# A nanobody against a VOC family protein

The starting design is a 115-residue nanobody that sits with all three CDR loops against a VOC family protein from Betaproteobacteria. The structures and binding effects described here are all computed, not measured.

Target sequence: MSDFRLEHANIPSEKPHDMAKWYAETFELSADQHVVRGDGVLIAFQQGTPINQPSMLHFGFKVRNMAKLHEWRDRFDKPLKVGPEFTSFQVLDPEGNCVEIYAENASV

Starting nanobody: EVQLVESGGGLVQTGDSLRLSCAASGSIYKTDIMAWFRQAPGKQRELVARVSSADFEHYADFAKVRFTISRDTAKQTVYLQMSSLRPEDTAVYYCAVITPDDDYWGQGTQVTVSS

Modelled complex:
Amino acid sequence: MSDFRLEHANIPSEKPHDMAKWYAETFELSADQHVVRGDGVLIAFQQGTPINQPSMLHFGFKVRNMAKLHEWRDRFDKPLKVGPEFTSFQVLDPEGNCVEIYAENASV
Amino acid sequence: EVQLVESGGGLVQTGDSLRLSCAASGSIYKTDIMAWFRQAPGKQRELVARVSSADFEHYADFAKVRFTISRDTAKQTVYLQMSSLRPEDTAVYYCAVITPDDDYWGQGTQVTVSS
């Protein structure tokens, strides 16, 4: 049993309130000023220079199943990447942070 | 794969305006970021402006007042409107598309501002 759970991310942003609003509108989450909340989601944006590390640094939203993954993929019109355990796609937020949306592959 | 073609560069006078265009071909998605960079002789390439989903615009400090980025998503085209040009704006201007996997670059268009 772990004593720790990853609880939130804090992300530098040139436009913290606009970024929170974008996440809330894009992913059907809630925004309160510079903070985005959802079930298992807590992201805070703070005034600062965005990191812009698109190939390495990202965070992921795990969706419930493959059917939900396809629904979200269709909104972005993105191709899926199929891995051995997970299927995913990636998008950039308005300041270039990489967001991965993924689901576990269906098992029999 | 994305290919980018810049146009609209040239020789102009101090104080003139100039509009750069960049047409993209290939698969570009609405959350991909389109940007303009520039590189003057002997200097590092620097961001001029970028535009992303929901029309988020970001400008370098030198560009905030004089330059405007815009895009036409239907044409997969990004523009840079440059006003009140100065000799220090002389550079090769590059179009870029930033994606989660790769960044794509055009060949660049020369802008030269004489006194």

Residues are numbered sequentially along each chain, not by an antibody scheme. In CDR1, Tyr29, Lys30 and Thr31 meet the target's stretch from Arg75 to Pro79, while Ile33 rests on target Leu92. In CDR2, Ser52 and Phe56 lie against target Pro94, and His58 touches target Glu14. In CDR3, Pro100 covers the target strand from Gln90 to Leu92, and Asp101 pairs with target Lys81.

Each candidate is made from the best design so far and compared with it. Substitutions are always in the nanobody.

## CDR3 and the target's Leu92 strand

Q: Thr99 in CDR3 only grazes target Leu92. Which way does Thr99Leu shift affinity?

A: Downward; predicted affinity drops sharply. No reliable pose emerges. Threonine makes so little contact that its role may be to support the loop's shape, which a larger side chain could disturb.

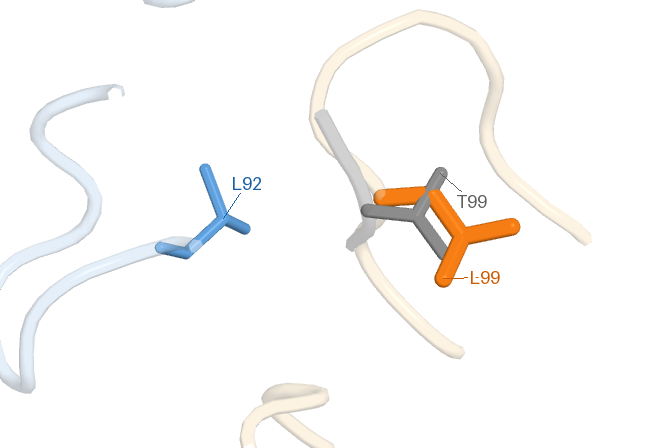
Thr99Leu beside target Leu92, with the old side chain gray, the new one orange and target residues blue. Only one of the repeated predictions is pictured each time, with dashes for its possible hydrogen bonds; some don't hold up in repeat predictions, and the text doesn't count them.

Q: Pro100 lies against target Gln90, Val91 and Leu92. Is the Pro100Ile variant a weaker or stronger partner?

A: Weaker, by prediction. Isoleucine keeps those contacts and adds target Cys98, but proline's rigid ring probably matters more than extra reach.

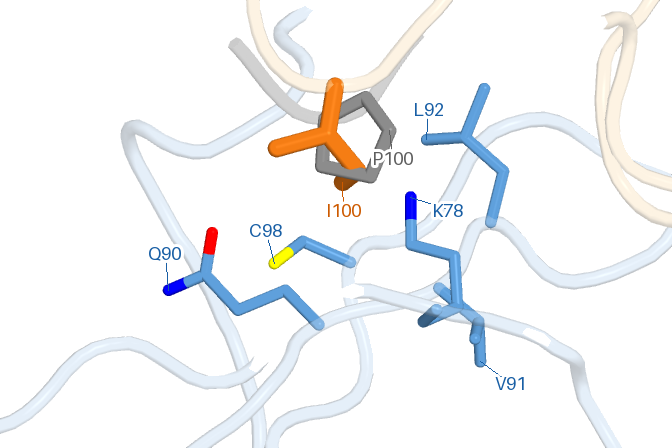
Pro100Ile with target Gln90, Val91, Leu92 and Cys98.

## CDR2 and the target's Pro94 loop

Q: Ser52 touches target Pro94 and hydrogen-bonds to its backbone. How does Ser52Lys alter the interaction?

A: The modelled interaction is greatly diminished, with no convincing placement on the target. A long, charged side chain probably has no room here.

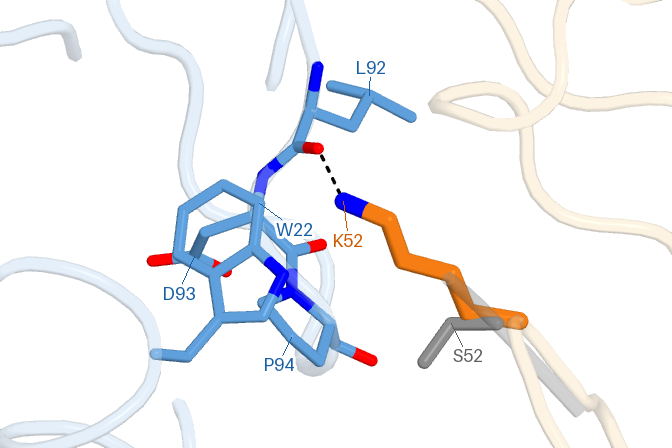
Ser52Lys near target Trp22, Leu92, Asp93 and Pro94.

Q: Does Ser52Gly, which removes that same serine's side chain from beside target Pro94, hurt or help binding?

A: It is predicted to help, and this becomes the best design so far. Gly52 loses the hydrogen bond and only brushes Pro94, but neighbouring Ser53 now settles against target Trp22 and Pro94. Glycine's small size or flexibility may let the loop sit closer.

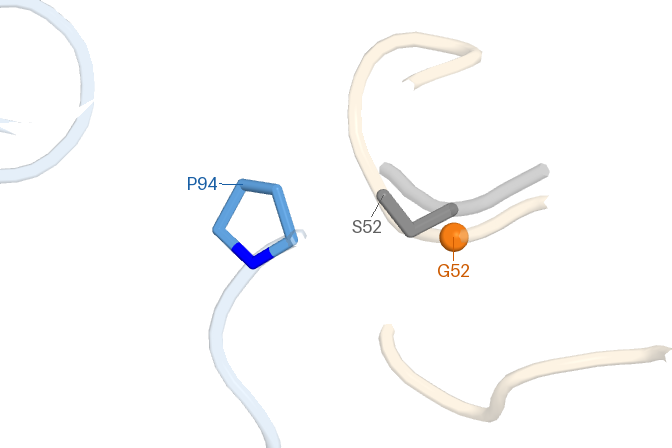
Ser52Gly beside target Pro94.

Q: Ile28 in CDR1 has no steady target contact, while Ser53 touches target Trp22 and Pro94. Do Ile28Val and Ser53Ala together raise binding?

A: They do in the prediction, and both join Gly52 in the best design so far. Val28 still has no lasting contact, and Ala53 keeps the same partners. A methyl group may suit those nonpolar rings better than a hydroxyl, but neither substitution is tested alone.

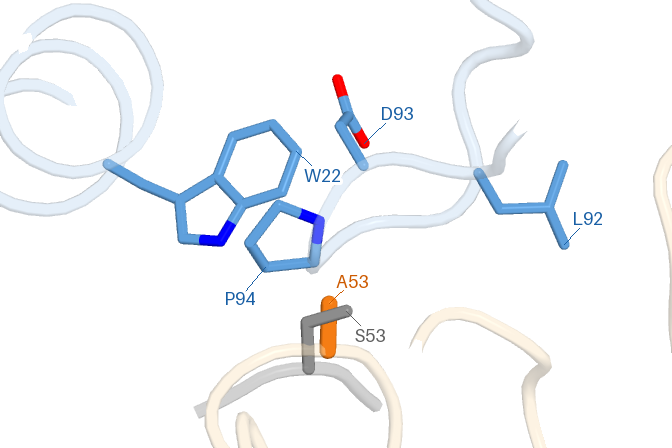
Ser53Ala with target Trp22, Leu92, Asp93 and Pro94.

Q: Arg50 now hydrogen-bonds to target Asn52 and to the backbone of target Glu95, and also lies against Glu95. Does Arg50Leu weaken the interaction?

A: Yes, the computed interaction weakens greatly. Leucine makes no steady contact, presumably because it lacks arginine's reach and hydrogen-bond donors.

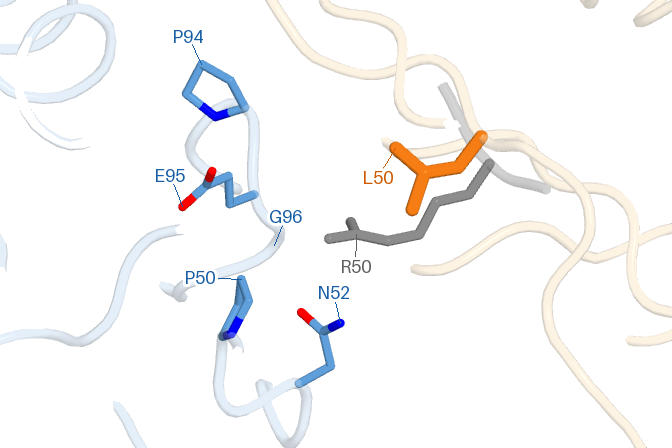
Arg50Leu near target Asn52, Pro94, Glu95 and Gly96.

## CDR3 and CDR1 around target Leu92

Q: Which way does affinity move when Thr99Ile replaces the threonine that skims target Leu92?

A: Steeply downward, the prediction says. Ile99 touches Leu92 just as lightly. Elsewhere, nanobody Asp32 gains a salt bridge to target Lys78, but Asp101 loses target Lys81 and His58 loses target Glu14. The added bulk seems to shift the fit.

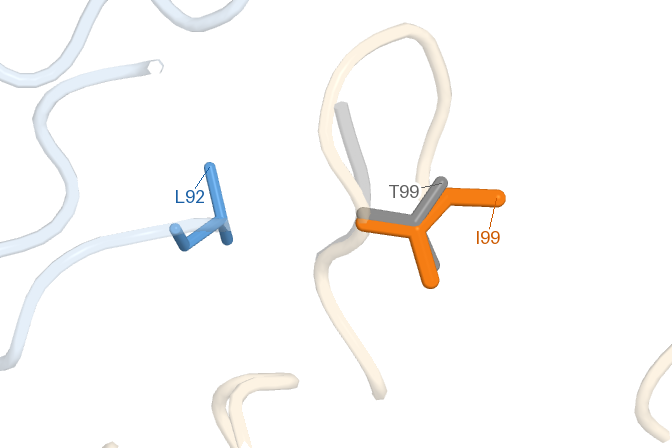
Thr99Ile beside target Leu92.

Q: With Pro100Met replacing the ring that covers target Gln90 to Leu92, is the nanobody a weaker or stronger partner?

A: Much weaker, it appears from the modelling, which finds no dependable pose. Methionine is nonpolar too, but cannot restrain the backbone as proline does.

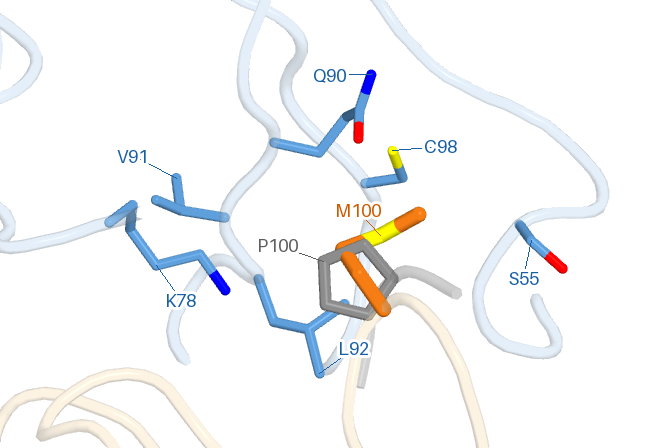
Pro100Met near target Gln90, Val91, Leu92 and Cys98.

Q: How does Pro100Arg, at that same contact with the target strand, alter the interaction?

A: The predicted interaction is severely diminished, and the nanobody has no clear position. Arginine likely compounds the loss of the ring by bringing bulk and charge to a largely nonpolar patch.

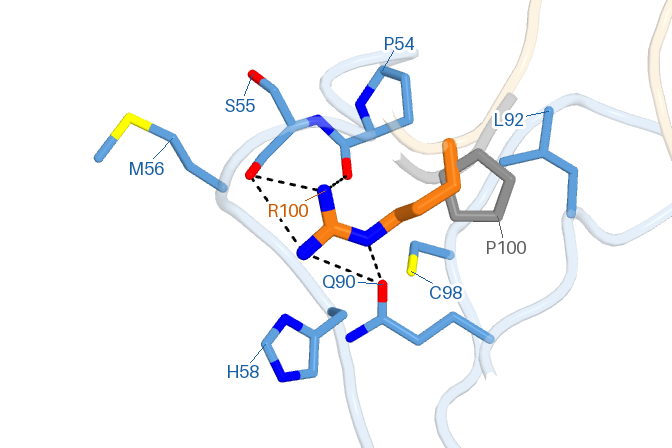
Pro100Arg near target Ser55, Gln90, Leu92 and Cys98.

Q: In CDR1, Thr31 touches target Phe76 and Val91, and Ile33 touches target Leu92. Do Thr31Leu and Ile33Tyr together hurt or help?

A: They are expected to hurt badly, and no trustworthy pose results. Both add bulk where the surfaces already meet, so either could cause crowding.

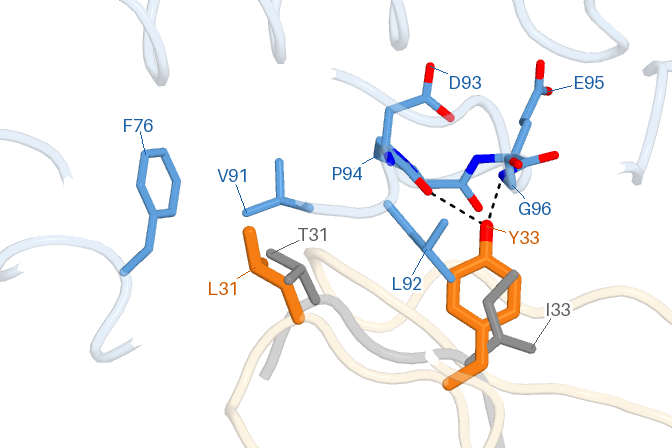
Thr31Leu and Ile33Tyr near target Phe76, Val91 and Leu92.

Q: Does Thr99Ser, at the glancing contact with target Leu92, raise binding?

A: It doesn't; predicted binding is about flat, and Thr99 stays. Serine still grazes Leu92, though His58 loses its contact with target Glu14. Set beside leucine and isoleucine, this suggests the position suits a small side chain with a hydroxyl.

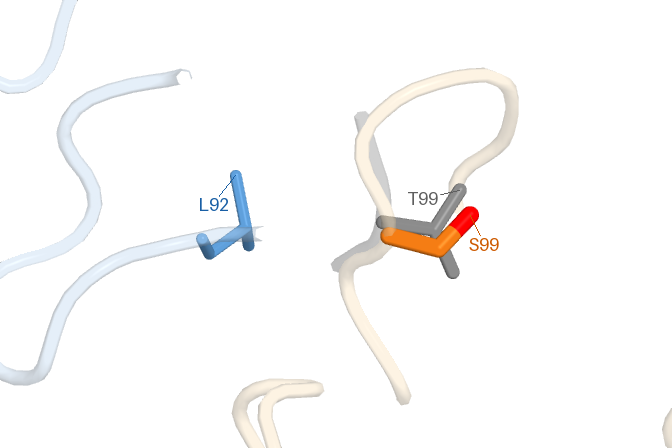
Thr99Ser beside target Leu92.

Q: Pro100 covers the target strand, and Asp101 forms a salt bridge with target Lys81. Do Pro100Ser and Asp101Thr together weaken the interaction?

A: Yes, greatly, in the model. Ser100 hydrogen-bonds to target Gln90 and still touches Leu92, but loses Val91. Thr101 gives up the salt bridge and only brushes Gln90. The new hydrogen bond apparently cannot make up for losing both ring and charge.

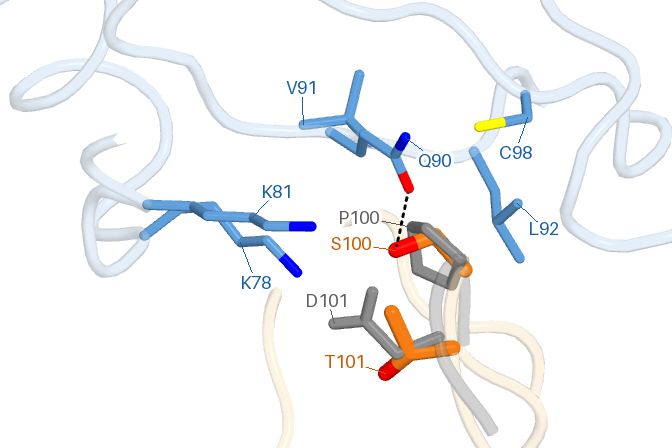
Pro100Ser and Asp101Thr with target Lys81, Gln90, Val91 and Leu92.

## Contacts across the three loops

Q: Arg50 bonds to target Asn52 and Glu95, and Ala53 rests on target Trp22 and Pro94. Which way do Arg50Val and Ala53Val shift affinity?

A: Downward; affinity is predicted to fall a long way, with no credible pose. Losing arginine could be enough, judging by Arg50Leu, so the effect of Val53 remains unknown.

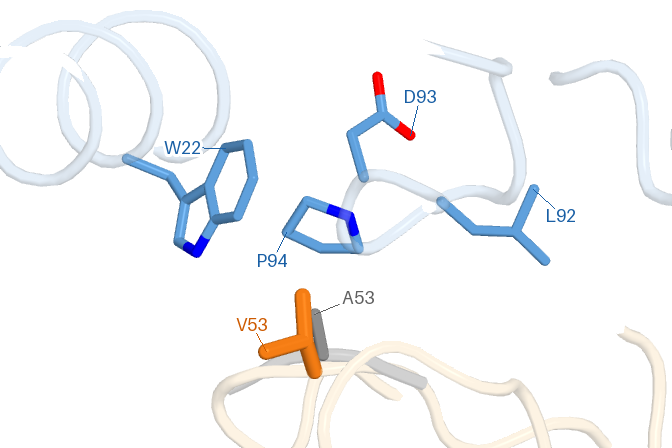
Ala53Val near target Trp22, Leu92, Asp93 and Pro94.

Q: Gly52 brushes target Pro94, and Pro100 lies on target Gln90 to Leu92. Do Gly52Pro and Pro100Tyr make a weaker or stronger partner?

A: A far weaker one, by computation, with no settled placement. The pair stiffens CDR2 where glycine is favored and removes the ring from CDR3, and either may be responsible.

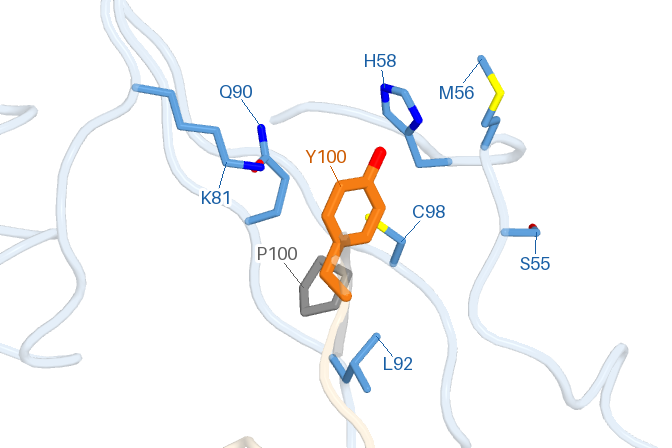
Pro100Tyr near target Lys81, Gln90, Leu92 and Cys98.

Q: Tyr29 lies along target Asp77, Lys78 and Pro79, while Phe56 touches target Lys15, Asp18, Met19 and Pro94. How do Tyr29Phe and Phe56Glu alter the interaction?

A: It is predicted to be greatly diminished, and no reliable pose is found. Glutamate places a negative charge near Asp18 and nonpolar Met19, a plausible cause, though the loss of tyrosine's hydroxyl may also count.

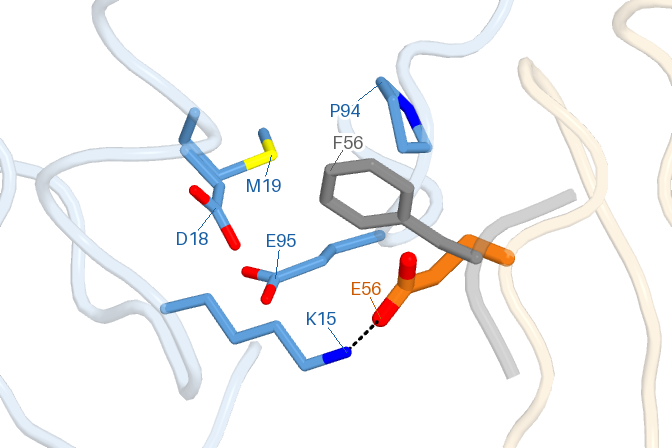
Phe56Glu near target Lys15, Asp18, Met19 and Pro94.

Q: Ile33 rests on target Leu92, and Asp101 pairs with target Lys81. Do Ile33Leu and Asp101Thr hurt or help?

A: They hurt a great deal in the prediction. Leu33 keeps Leu92 and adds target Gly96, but Thr101 merely grazes target Gln90, and Arg50 loses its hydrogen bond to target Asn52. Both candidates with Thr101 lose the salt bridge and fare poorly, which suggests it matters without isolating it.

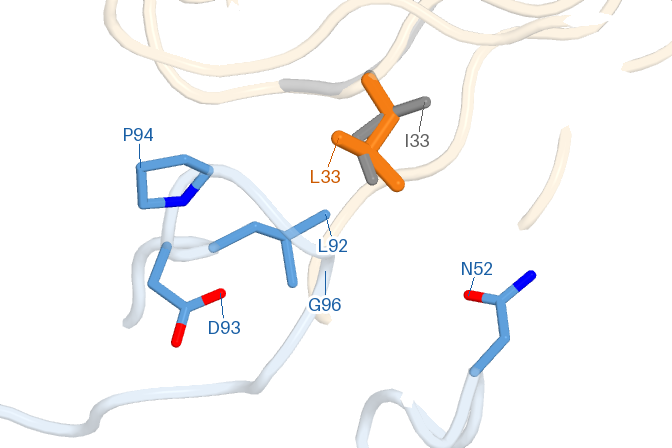
Ile33Leu with target Asn52, Leu92, Pro94 and Gly96.

Q: Tyr29 spans target Asp77, Lys78 and Pro79. Does Tyr29Lys raise binding?

A: It doesn't; it lowers predicted binding. Lysine forms a salt bridge with Asp77 and a hydrogen bond to its backbone, but leaves Lys78 and Pro79. The ring's broad contact seems worth more than an exposed charge pair.

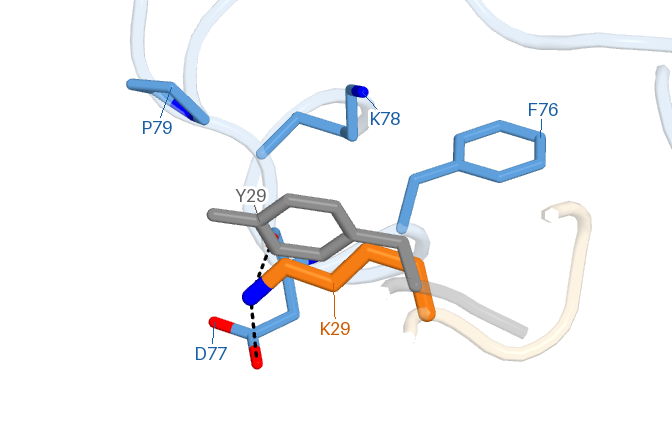
Tyr29Lys with target Asp77, Lys78 and Pro79.

Q: Phe56 meets target Lys15, Asp18, Met19 and Pro94, and Thr99 skims target Leu92. Do Phe56Leu and Thr99Leu together weaken the interaction?

A: Yes, the modelled interaction weakens sharply, leaving no convincing pose. Thr99Leu does the same alone in the starting design, so this says little about Leu56.

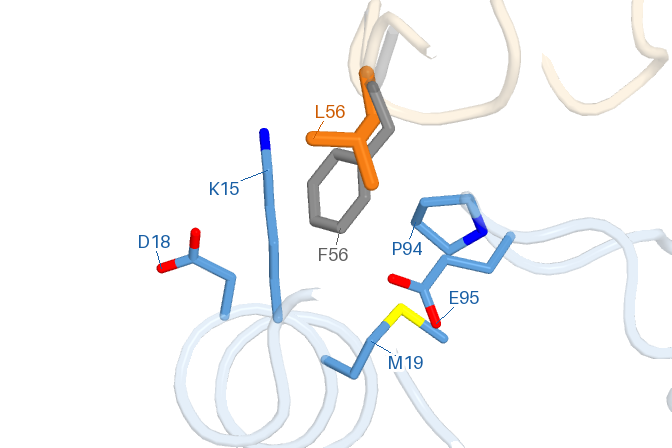
Phe56Leu near target Lys15, Asp18, Met19 and Pro94.

## The whole interface

The best design overall carries Ile28Val, Ser52Gly and Ser53Ala. It is predicted to bind far better than the starting design, with moderate confidence in the modelled interface.

Final nanobody: EVQLVESGGGLVQTGDSLRLSCAASGSVYKTDIMAWFRQAPGKQRELVARVGAADFEHYADFAKVRFTISRDTAKQTVYLQMSSLRPEDTAVYYCAVITPDDDYWGQGTQVTVSS

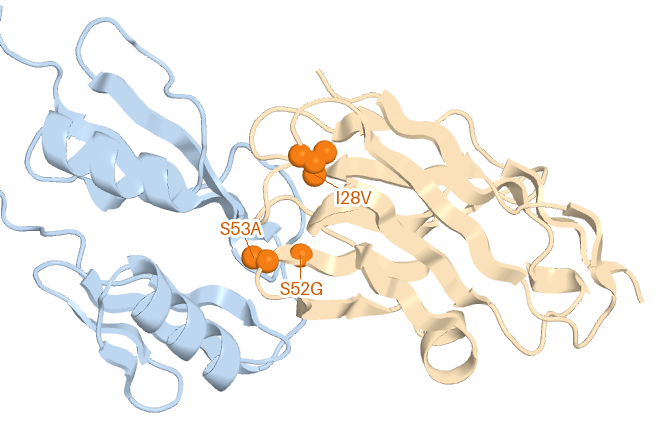
The final complex, with the target pale blue, the nanobody pale orange and side chains that differ from the start as orange spheres.

Around target Trp22 and Pro94, the predictions favor small CDR2 residues: glycine at 52, and alanine at 53, whose gain is shared with Val28. They also favor Arg50 for hydrogen bonds to target Asn52 and Glu95.

On the target's Gln90 to Leu92 strand, they favor a rigid Pro100 next to a small threonine or serine at 99, probably with an acidic Asp101 for target Lys81. Along target Asp77 to Pro79, they prefer the ring of Tyr29 to lysine. Thr31, Ile33 and Phe56 supply further packing and seem worth keeping, though they are changed only in pairs of substitutions.

The predictions argue against lysine at 52, bulky nonpolar residues at 99, and giving up Arg50 or Pro100. An added contact or salt bridge is not enough when it costs the fit that the loops already have.